# Side-chain substitutions in a minibinder against a Bacillota histidine kinase

The target was a histidine kinase from Bacillota.

Target sequence: MKVSINIISSELEEEVIFNVHNVQEKVTEAIELLTSSNEVIKHLLGRKEEKYYKVNVDEIFYIESIDRKVFIYTKTQTYEISEKLYVLEEQLASMDFIRISKSLLLNINKIHSFYPKLSGNLEALLTNNEKVIISRRYVANLKNKLGMRDSK

Starting binder sequence: RKIYTQEAALEDGRSLVLKDYVEKDEDGDYTLYGELFLKENGKETYIEKRSVEVPVEDILKEQDAADQAAIFASRRFGAYARFNGLELVPGSEN

Predicted complex (target, then binder):
Amino acid sequence: MKVSINIISSELEEEVIFNVHNVQEKVTEAIELLTSSNEVIKHLLGRKEEKYYKVNVDEIFYIESIDRKVFIYTKTQTYEISEKLYVLEEQLASMDFIRISKSLLLNINKIHSFYPKLSGNLEALLTNNEKVIISRRYVANLKNKLGMRDSK
Amino acid sequence: RKIYTQEAALEDGRSLVLKDYVEKDEDGDYTLYGELFLKENGKETYIEKRSVEVPVEDILKEQDAADQAAIFASRRFGAYARFNGLELVPGSEN
């Protein structure tokens, strides 16, 4: 299938045209993605000291709940956020974030590599050289999200 | 109970020390407690105590607890350094 991208003036309406012989499932899925009413969250409001910062979601490595507070971590900064972890899990579910333990949401795009543990947990090395443990009960969900699920 | 101790050096010549341990709580899960200290010239100054819940299935043997403690310490060191504008010496975590 040939794909072309045309960058147009901001004064023109954007459009996508599918030139297909029939509407296959992957075309239907693409239409649903492009016309979805799902809100795409691009930023979160993080607090550091007494100031608020607009934090880009794709800069976030992980989100952690500690002592009933929730912290978001970028490569260089840590911010507190007022939302509960389960709320963020729902809001970011379409954004490649996944729960990997009771206390941790991970941006799967920040994973460098995995190391299996004898207990059935996984250890992930992130692209910033930090490590996280994926709890055994969350390992299957992570593998499914990454397309690593073995159907055998 | 076993107490794990981890240390990481700061670029300014000080270091961070975490002393952590795992306790089974009343609900049958584990709670990992960590006390963070700033170390300068051999003197440890208390900073904070934090805790996180760890499911019982994630700690089946002593090495699992050690792994949890080490990774918890690494995250606490990184969080403290970033929050305070400090730099950790790469590869200094122990």
């Amino acid at each position: 299938m040939k794909v072309s991208i045309n960058i147009i003036s901001s004064e023109l309406e954007e459009e996508v045209i599918f030139n297909v012989h029939n509407v296959q499932e992957k075309v239907t899925e693409a239409i649903e993605l492009l016309t979805s009413s799902n809100e795409v969250i691009k930023h979160l409001l993080g607090r550091k000291e007494e100031k608020y910062y607009k934090v880009n979601v794709d800069e976030i490595f992980y989100i952690e709940s500690i002592d009933r507070k929730v912290f978001i971590y970028t490569k260089t900064q840590t911010y507190e956020i007022s939302e509960k972890l389960y709320v963020l899990e729902e809001q970011l579910a379409s954004m490649d974030f996944i729960r990997i333990s009771k206390s941790l949401l991970l941006n799967i795009n920040k994973i460098h590599s995995f190391y299996p543990k004898l207990s059935g947990n996984l250890e992930a090395l992130l692209t910033n050289n930090e490590k996280v443990i994926i709890s055994r009960r969350y390992v299957a969900n992570l593998k499914n999200k990454l397309g690593m699920r073995d159907s055998k | 109970r076993k107490i794990y101790t981890q240390e990481a050096a700061l670029e300014d010549g000080r270091s961070l020390v975490l002393k952590d341990y795992v306790e089974k709580d009343e609900d049958g899960d584990y709670t990992l407690y960590g006390e963070l200290f700033l170390k300068e010239n051999g003197k440890e100054t208390y900073i904070e105590k934090r805790s996180v819940e760890v499911p019982v299935e994630d700690i089946l043997k002593e090495q699992d607890a050690a792994d949890q403690a080490a990774i918890f310490a690494s995250r606490r060191f990184g969080a403290y350094a970033r929050f305070n504008g400090l730099e950790l010496v790469p590869g200094s975590e122990n």

All structures and binding outcomes here are predictions from modelled complexes, not measurements.

## 1. p.Arg75Glu

The substitution p.Arg75Glu, in the binder's second helix, was disfavored relative to the starting sequence, which served as the working design. Arg75 had rested against target Tyr62 and formed a salt bridge with target Glu64. With glutamate, the binder could not be placed reliably, plausibly because an attractive charge pair had become a repulsive one.

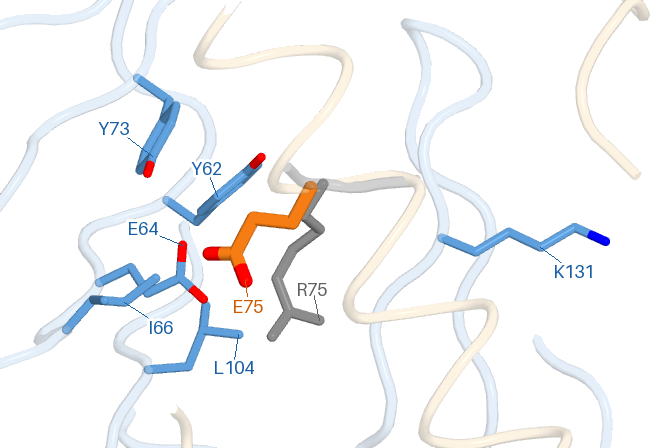
The p.Arg75Glu candidate overlaid on the earlier pose near target Tyr62 and Glu64, with the old side chain gray, the new one orange and target residues blue. Throughout, dashed lines are the polar contacts of just the one model drawn; only those that persist from model to model count as bonds in the text.

## 2. p.Arg82Ser

With p.Arg82Ser, farther along the same helix, the modelled interface deteriorated. Arginine had lain against target Thr76 and Gln77 and paired with target Glu130. The candidate had no dependable binding geometry, and serine probably lacked both the reach and the charge to take over these roles.

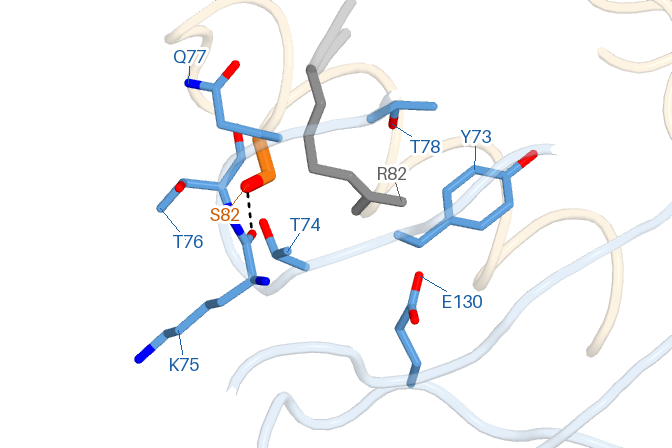
The p.Arg82Ser site beside target Thr76, Gln77 and Glu130.

## 3. p.Asp58Pro

Introducing p.Asp58Pro into the first helix gave a candidate disfavored by the calculation. Asp58 had hydrogen-bonded to target Ser135 and the backbone of target Arg136. Proline's side chain can make neither bond and may also distort a helix. Either effect could explain why the binder's placement became uncertain.

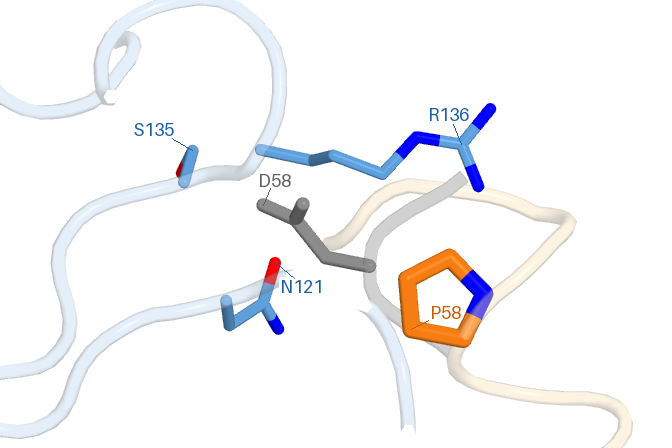
The p.Asp58Pro candidate superimposed on the earlier pose, with target Asn121, Ser135 and Arg136.

## 4. p.Asp58Gln

At the same position, p.Asp58Gln also made the modelled interface deteriorate, again leaving no trustworthy arrangement of the complex. Glutamine suits helices and can form hydrogen bonds, so helix distortion would not readily explain both results. The site around target Ser135 and Arg136 seemed to prefer aspartate's charge, its short reach, or both.

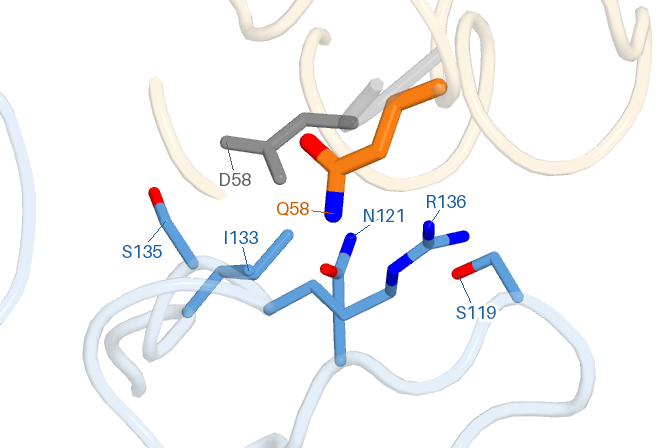
The p.Asp58Gln candidate laid over the earlier pose near target Asn121, Ser135 and Arg136.

## 5. p.Arg82Pro

The candidate carrying p.Arg82Pro was disfavored, and its position on the target was poorly defined. Proline may have strained the second helix, but the simpler inference, shared with serine, was that it removed arginine's packing and its salt bridge to target Glu130.

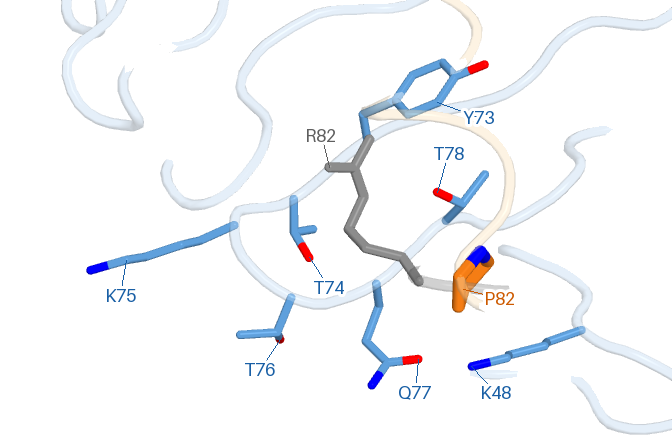
The p.Arg82Pro candidate overlaid on the earlier pose beside target Thr76 and Gln77.

## 6. p.Arg82Glu

Charge reversal by p.Arg82Glu caused the modelled interface to deteriorate. Glutamate offered more length than serine but would have presented a like charge to target Glu130, and no reliable complex emerged. Together, the substitutions here suggested a need for a long, positive side chain. The starting sequence remained the working design.

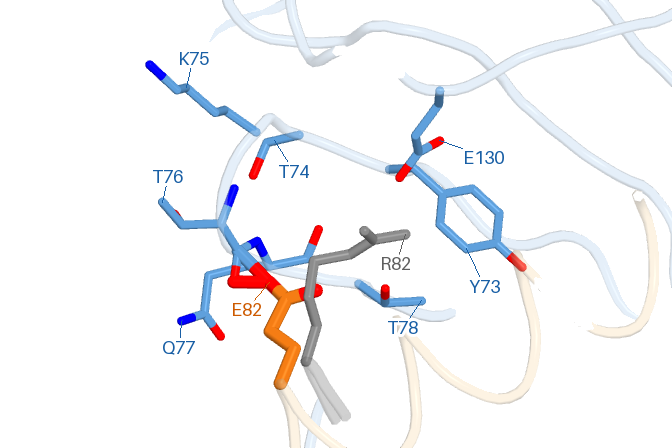
The p.Arg82Glu site with target Thr76, Gln77 and Glu130.

## 7. p.Pro55Asp

With p.Pro55Asp, in the loop before the first helix, the modelled interface improved greatly. Proline had only packed against target Lys102. Aspartate kept that contact and added hydrogen bonds to the Lys102 backbone and to target Ser135, apparently satisfying polar groups that proline's ring could not.

Elsewhere, binder Ser51 gained a backbone-to-backbone hydrogen bond with target Asp67, and binder Asp64 bonded to target Ser119. Binder Asp58 exchanged its bond to the target Arg136 backbone for one to target Asn121. The benefit may therefore have extended beyond the loop. This candidate became the working design.

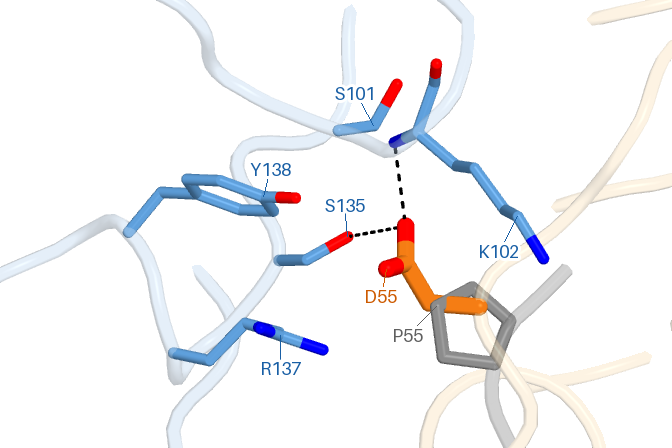
The p.Pro55Asp site among target Lys102, Ser135 and Arg137.

## 8. p.Ser51Glu

In the fourth strand, p.Ser51Glu was disfavored by the calculation. The backbone hydrogen bonds to target Asp67 survived, but serine's side-chain bond gave way to a negative charge close to that aspartate, a probable source of repulsion. The binder's hydrogen bonds to target Asn121 and Ser119 also disappeared.

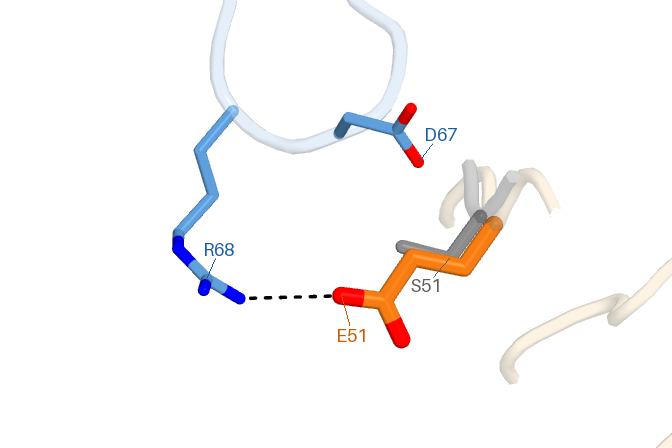
The p.Ser51Glu site next to target Asp67 and Arg68.

## 9. p.Glu53Trp

Along the same strand, p.Glu53Trp led the modelled interface to deteriorate. Glutamate had packed against target Lys102, and tryptophan reached target Arg68 as well. However, binder Asp55 and Asp58 lost their hydrogen bonds to target Ser135, and Asp58 also lost its bond to target Asn121. The bulky ring may have gained contact at the expense of this polar network.

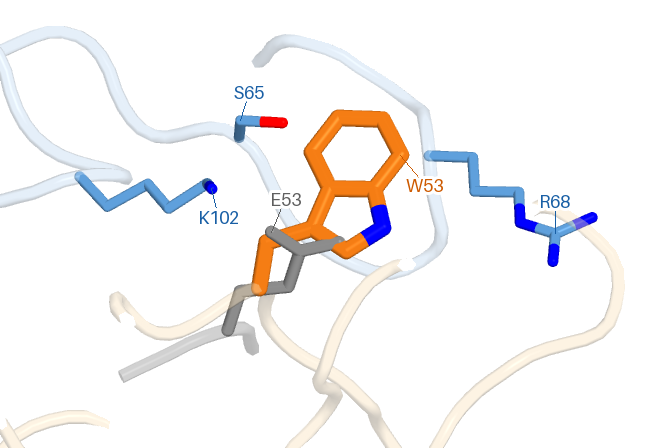
The p.Glu53Trp site with target Ser65, Arg68 and Lys102.

## 10. p.Ile71Ala

Shortening a second-helix side chain through p.Ile71Ala was favored. Isoleucine had touched target Lys131, Val132 and Ile133; alanine retained the latter pair, while binder Ser74 gained a hydrogen bond to the target Lys131 backbone. Less bulk perhaps let the helix settle better against this strand, although binder Asp55 lost its bond to target Ser135 and binder Asp58 its packing there. Ala71 joined Asp55 in the working design.

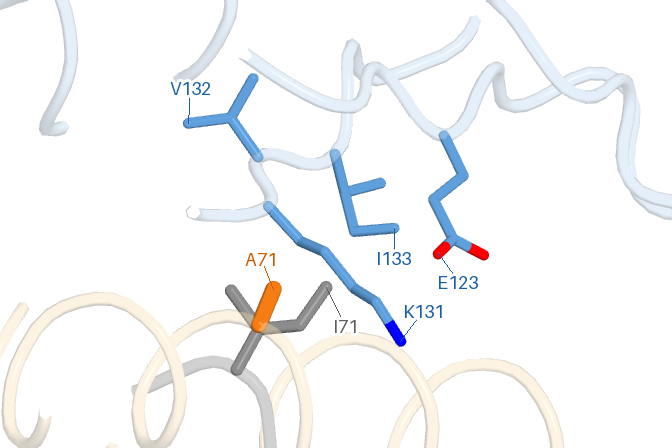
The p.Ile71Ala site facing target Lys131, Val132 and Ile133.

## 11. p.Ser74Glu

About a helical turn away, p.Ser74Glu was disfavored. Glutamate preserved serine's packing against target Lys131 and the hydrogen bond to its backbone, and it also touched target Glu130. Further contacts appeared elsewhere, so the contacts alone did not explain the result. Bringing a carboxylate near Glu130 was one possible cost.

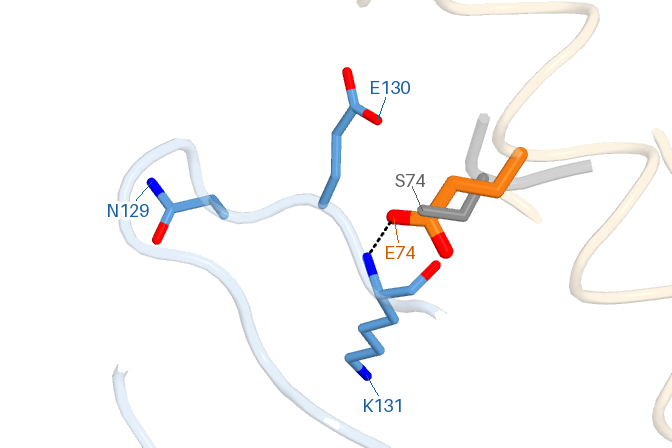
The p.Ser74Glu site beside target Glu130 and Lys131.

## 12. p.Arg75Asn

After p.Arg75Asn, the modelled interface deteriorated sharply. A hydrogen bond to target Tyr62 replaced arginine's packing on that residue and its salt bridge with target Glu64. The binder's first helix also lost hydrogen bonds to target Asn121, Ser135 and Arg136, although binder Asp55 regained contact with Ser135. A short, neutral amide appeared unable to anchor the binder as arginine had.

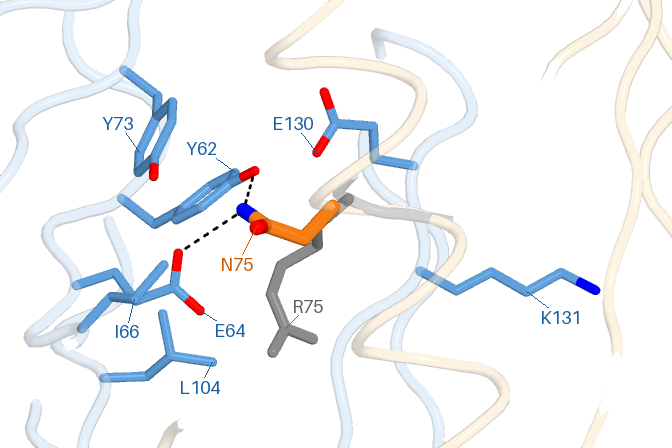
The p.Arg75Asn site with target Tyr62, Glu64 and Lys131.

## 13. p.Phe72His

The second-helix substitution p.Phe72His left the modelled interface essentially unchanged. Phenylalanine had only grazed target Glu64 and Ile66, and histidine made similarly marginal contact with Glu64. Neither ring seemed to contribute much to recognition, and the working design kept Phe72.

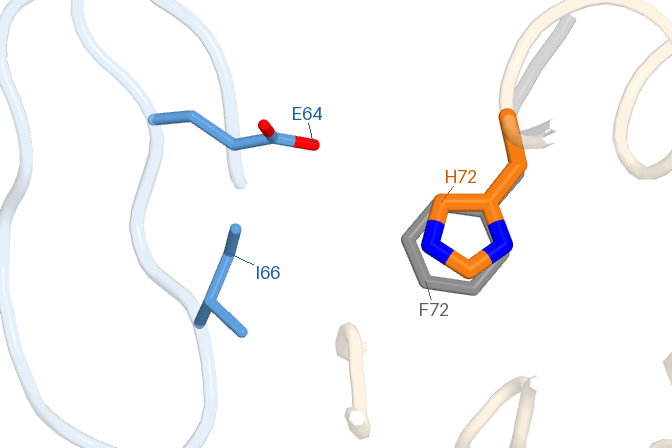
The p.Phe72His site near target Glu64 and Ile66.

## 14. p.Arg75Met

The p.Arg75Met candidate was disfavored by the calculation. Methionine maintained packing with target Tyr62 and added target Leu104 and Val132, but could not pair with target Glu64. Other contacts shifted, with gains at target Arg137, Asn121 and Ile66 and polar losses at target Lys102 and Ser103. Glutamate, asparagine and methionine all lacked arginine's positive charge, suggesting that the salt bridge mattered more than extra nonpolar contact.

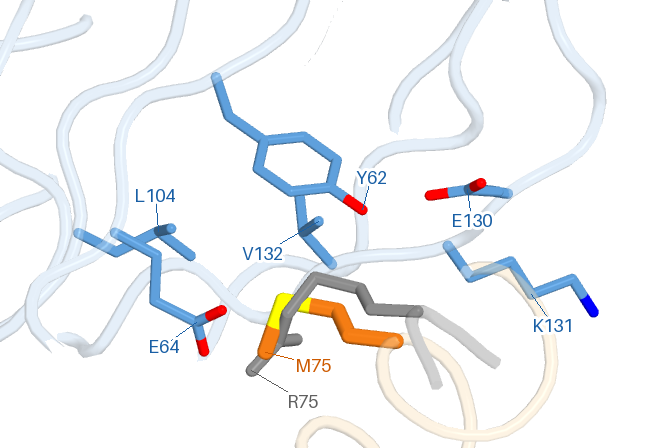
The p.Arg75Met site among target Tyr62, Glu64, Leu104 and Val132.

## 15. p.Arg76Phe

With p.Arg76Phe at the adjacent helical position, the modelled interface deteriorated. Arginine had supplied another salt bridge to target Glu64 and a hydrogen bond to target Tyr73, whereas phenylalanine found no lasting partner. Binder Arg50 also lost its salt bridge to target Asp67. A nonpolar ring was apparently a poor match for this polar patch.

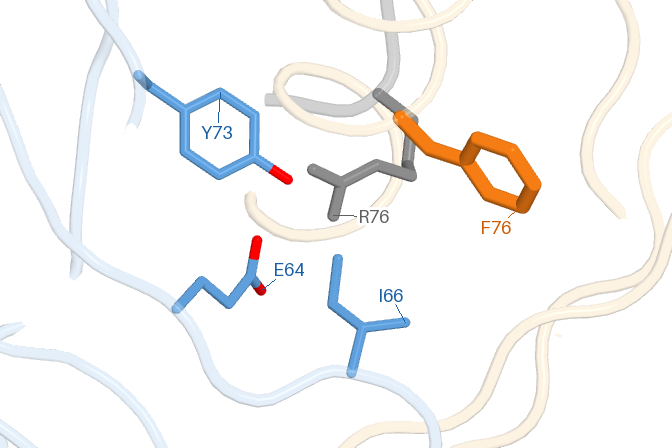
The p.Arg76Phe site with target Glu64, Ile66 and Tyr73.

## 16. p.Thr31Trp

In the third strand, p.Thr31Trp improved the modelled interface. Threonine had made no persistent contact with the target, but tryptophan lay against target Arg68, whose charged group is chemically well suited to an aromatic face. Binder Ala71 also gained packing with target Lys131. These gains presumably outweighed the lost salt bridge between binder Asp29 and target Lys102, and Trp31 was carried forward.

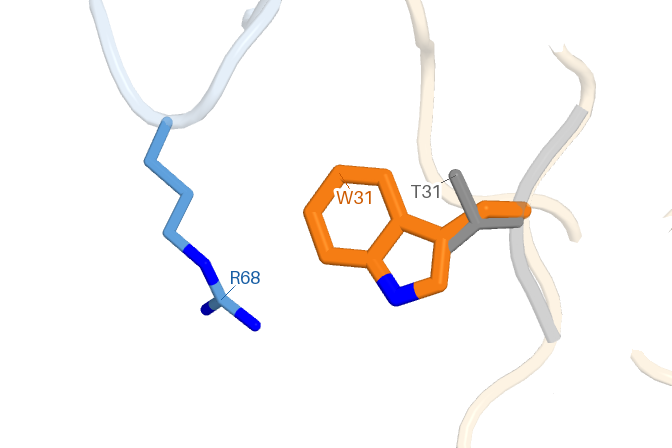
The p.Thr31Trp site beside target Arg68.

## What the predictions favor

The best design combined p.Thr31Trp/p.Pro55Asp/p.Ile71Ala. Its interface was modelled with confidence and was strongly favored over that of the start.

Final binder sequence: RKIYTQEAALEDGRSLVLKDYVEKDEDGDYWLYGELFLKENGKETYIEKRSVEVDVEDILKEQDAADQAAAFASRRFGAYARFNGLELVPGSEN

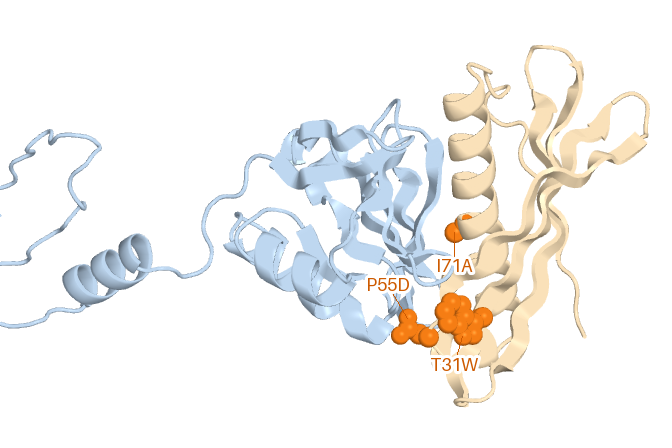
The whole final complex, with the target pale blue, the binder pale orange and the substituted Trp31, Asp55 and Ala71 side chains as orange spheres.

The predictions favor a binder that matches the target's charges patch by patch. On the second helix, this means long, positive side chains: Arg75 and Arg76 for target Glu64, and Arg82 for target Glu130. In the loop and first helix, it means short acidic ones. In the final model, binder Asp55 engaged the target Lys102 backbone and Arg137, while binder Asp58 engaged target Asn121, Ser135 and Arg136.

The preferred size depends on location. Small side chains are favored at binder Ser51, opposite target Asp67, and at binder Ala71 and Ser74, along the target strand from Lys131 to Ile133. Tryptophan is favored at binder position 31 but not at 53, even though it reaches target Arg68 from either.

The calculations argue against replacing the binder's Arg75, Arg76, Arg82 or Asp58, placing new carboxylates beside target Asp67 or Glu130, and adding packing at the cost of the polar network around target Glu64 or Ser135.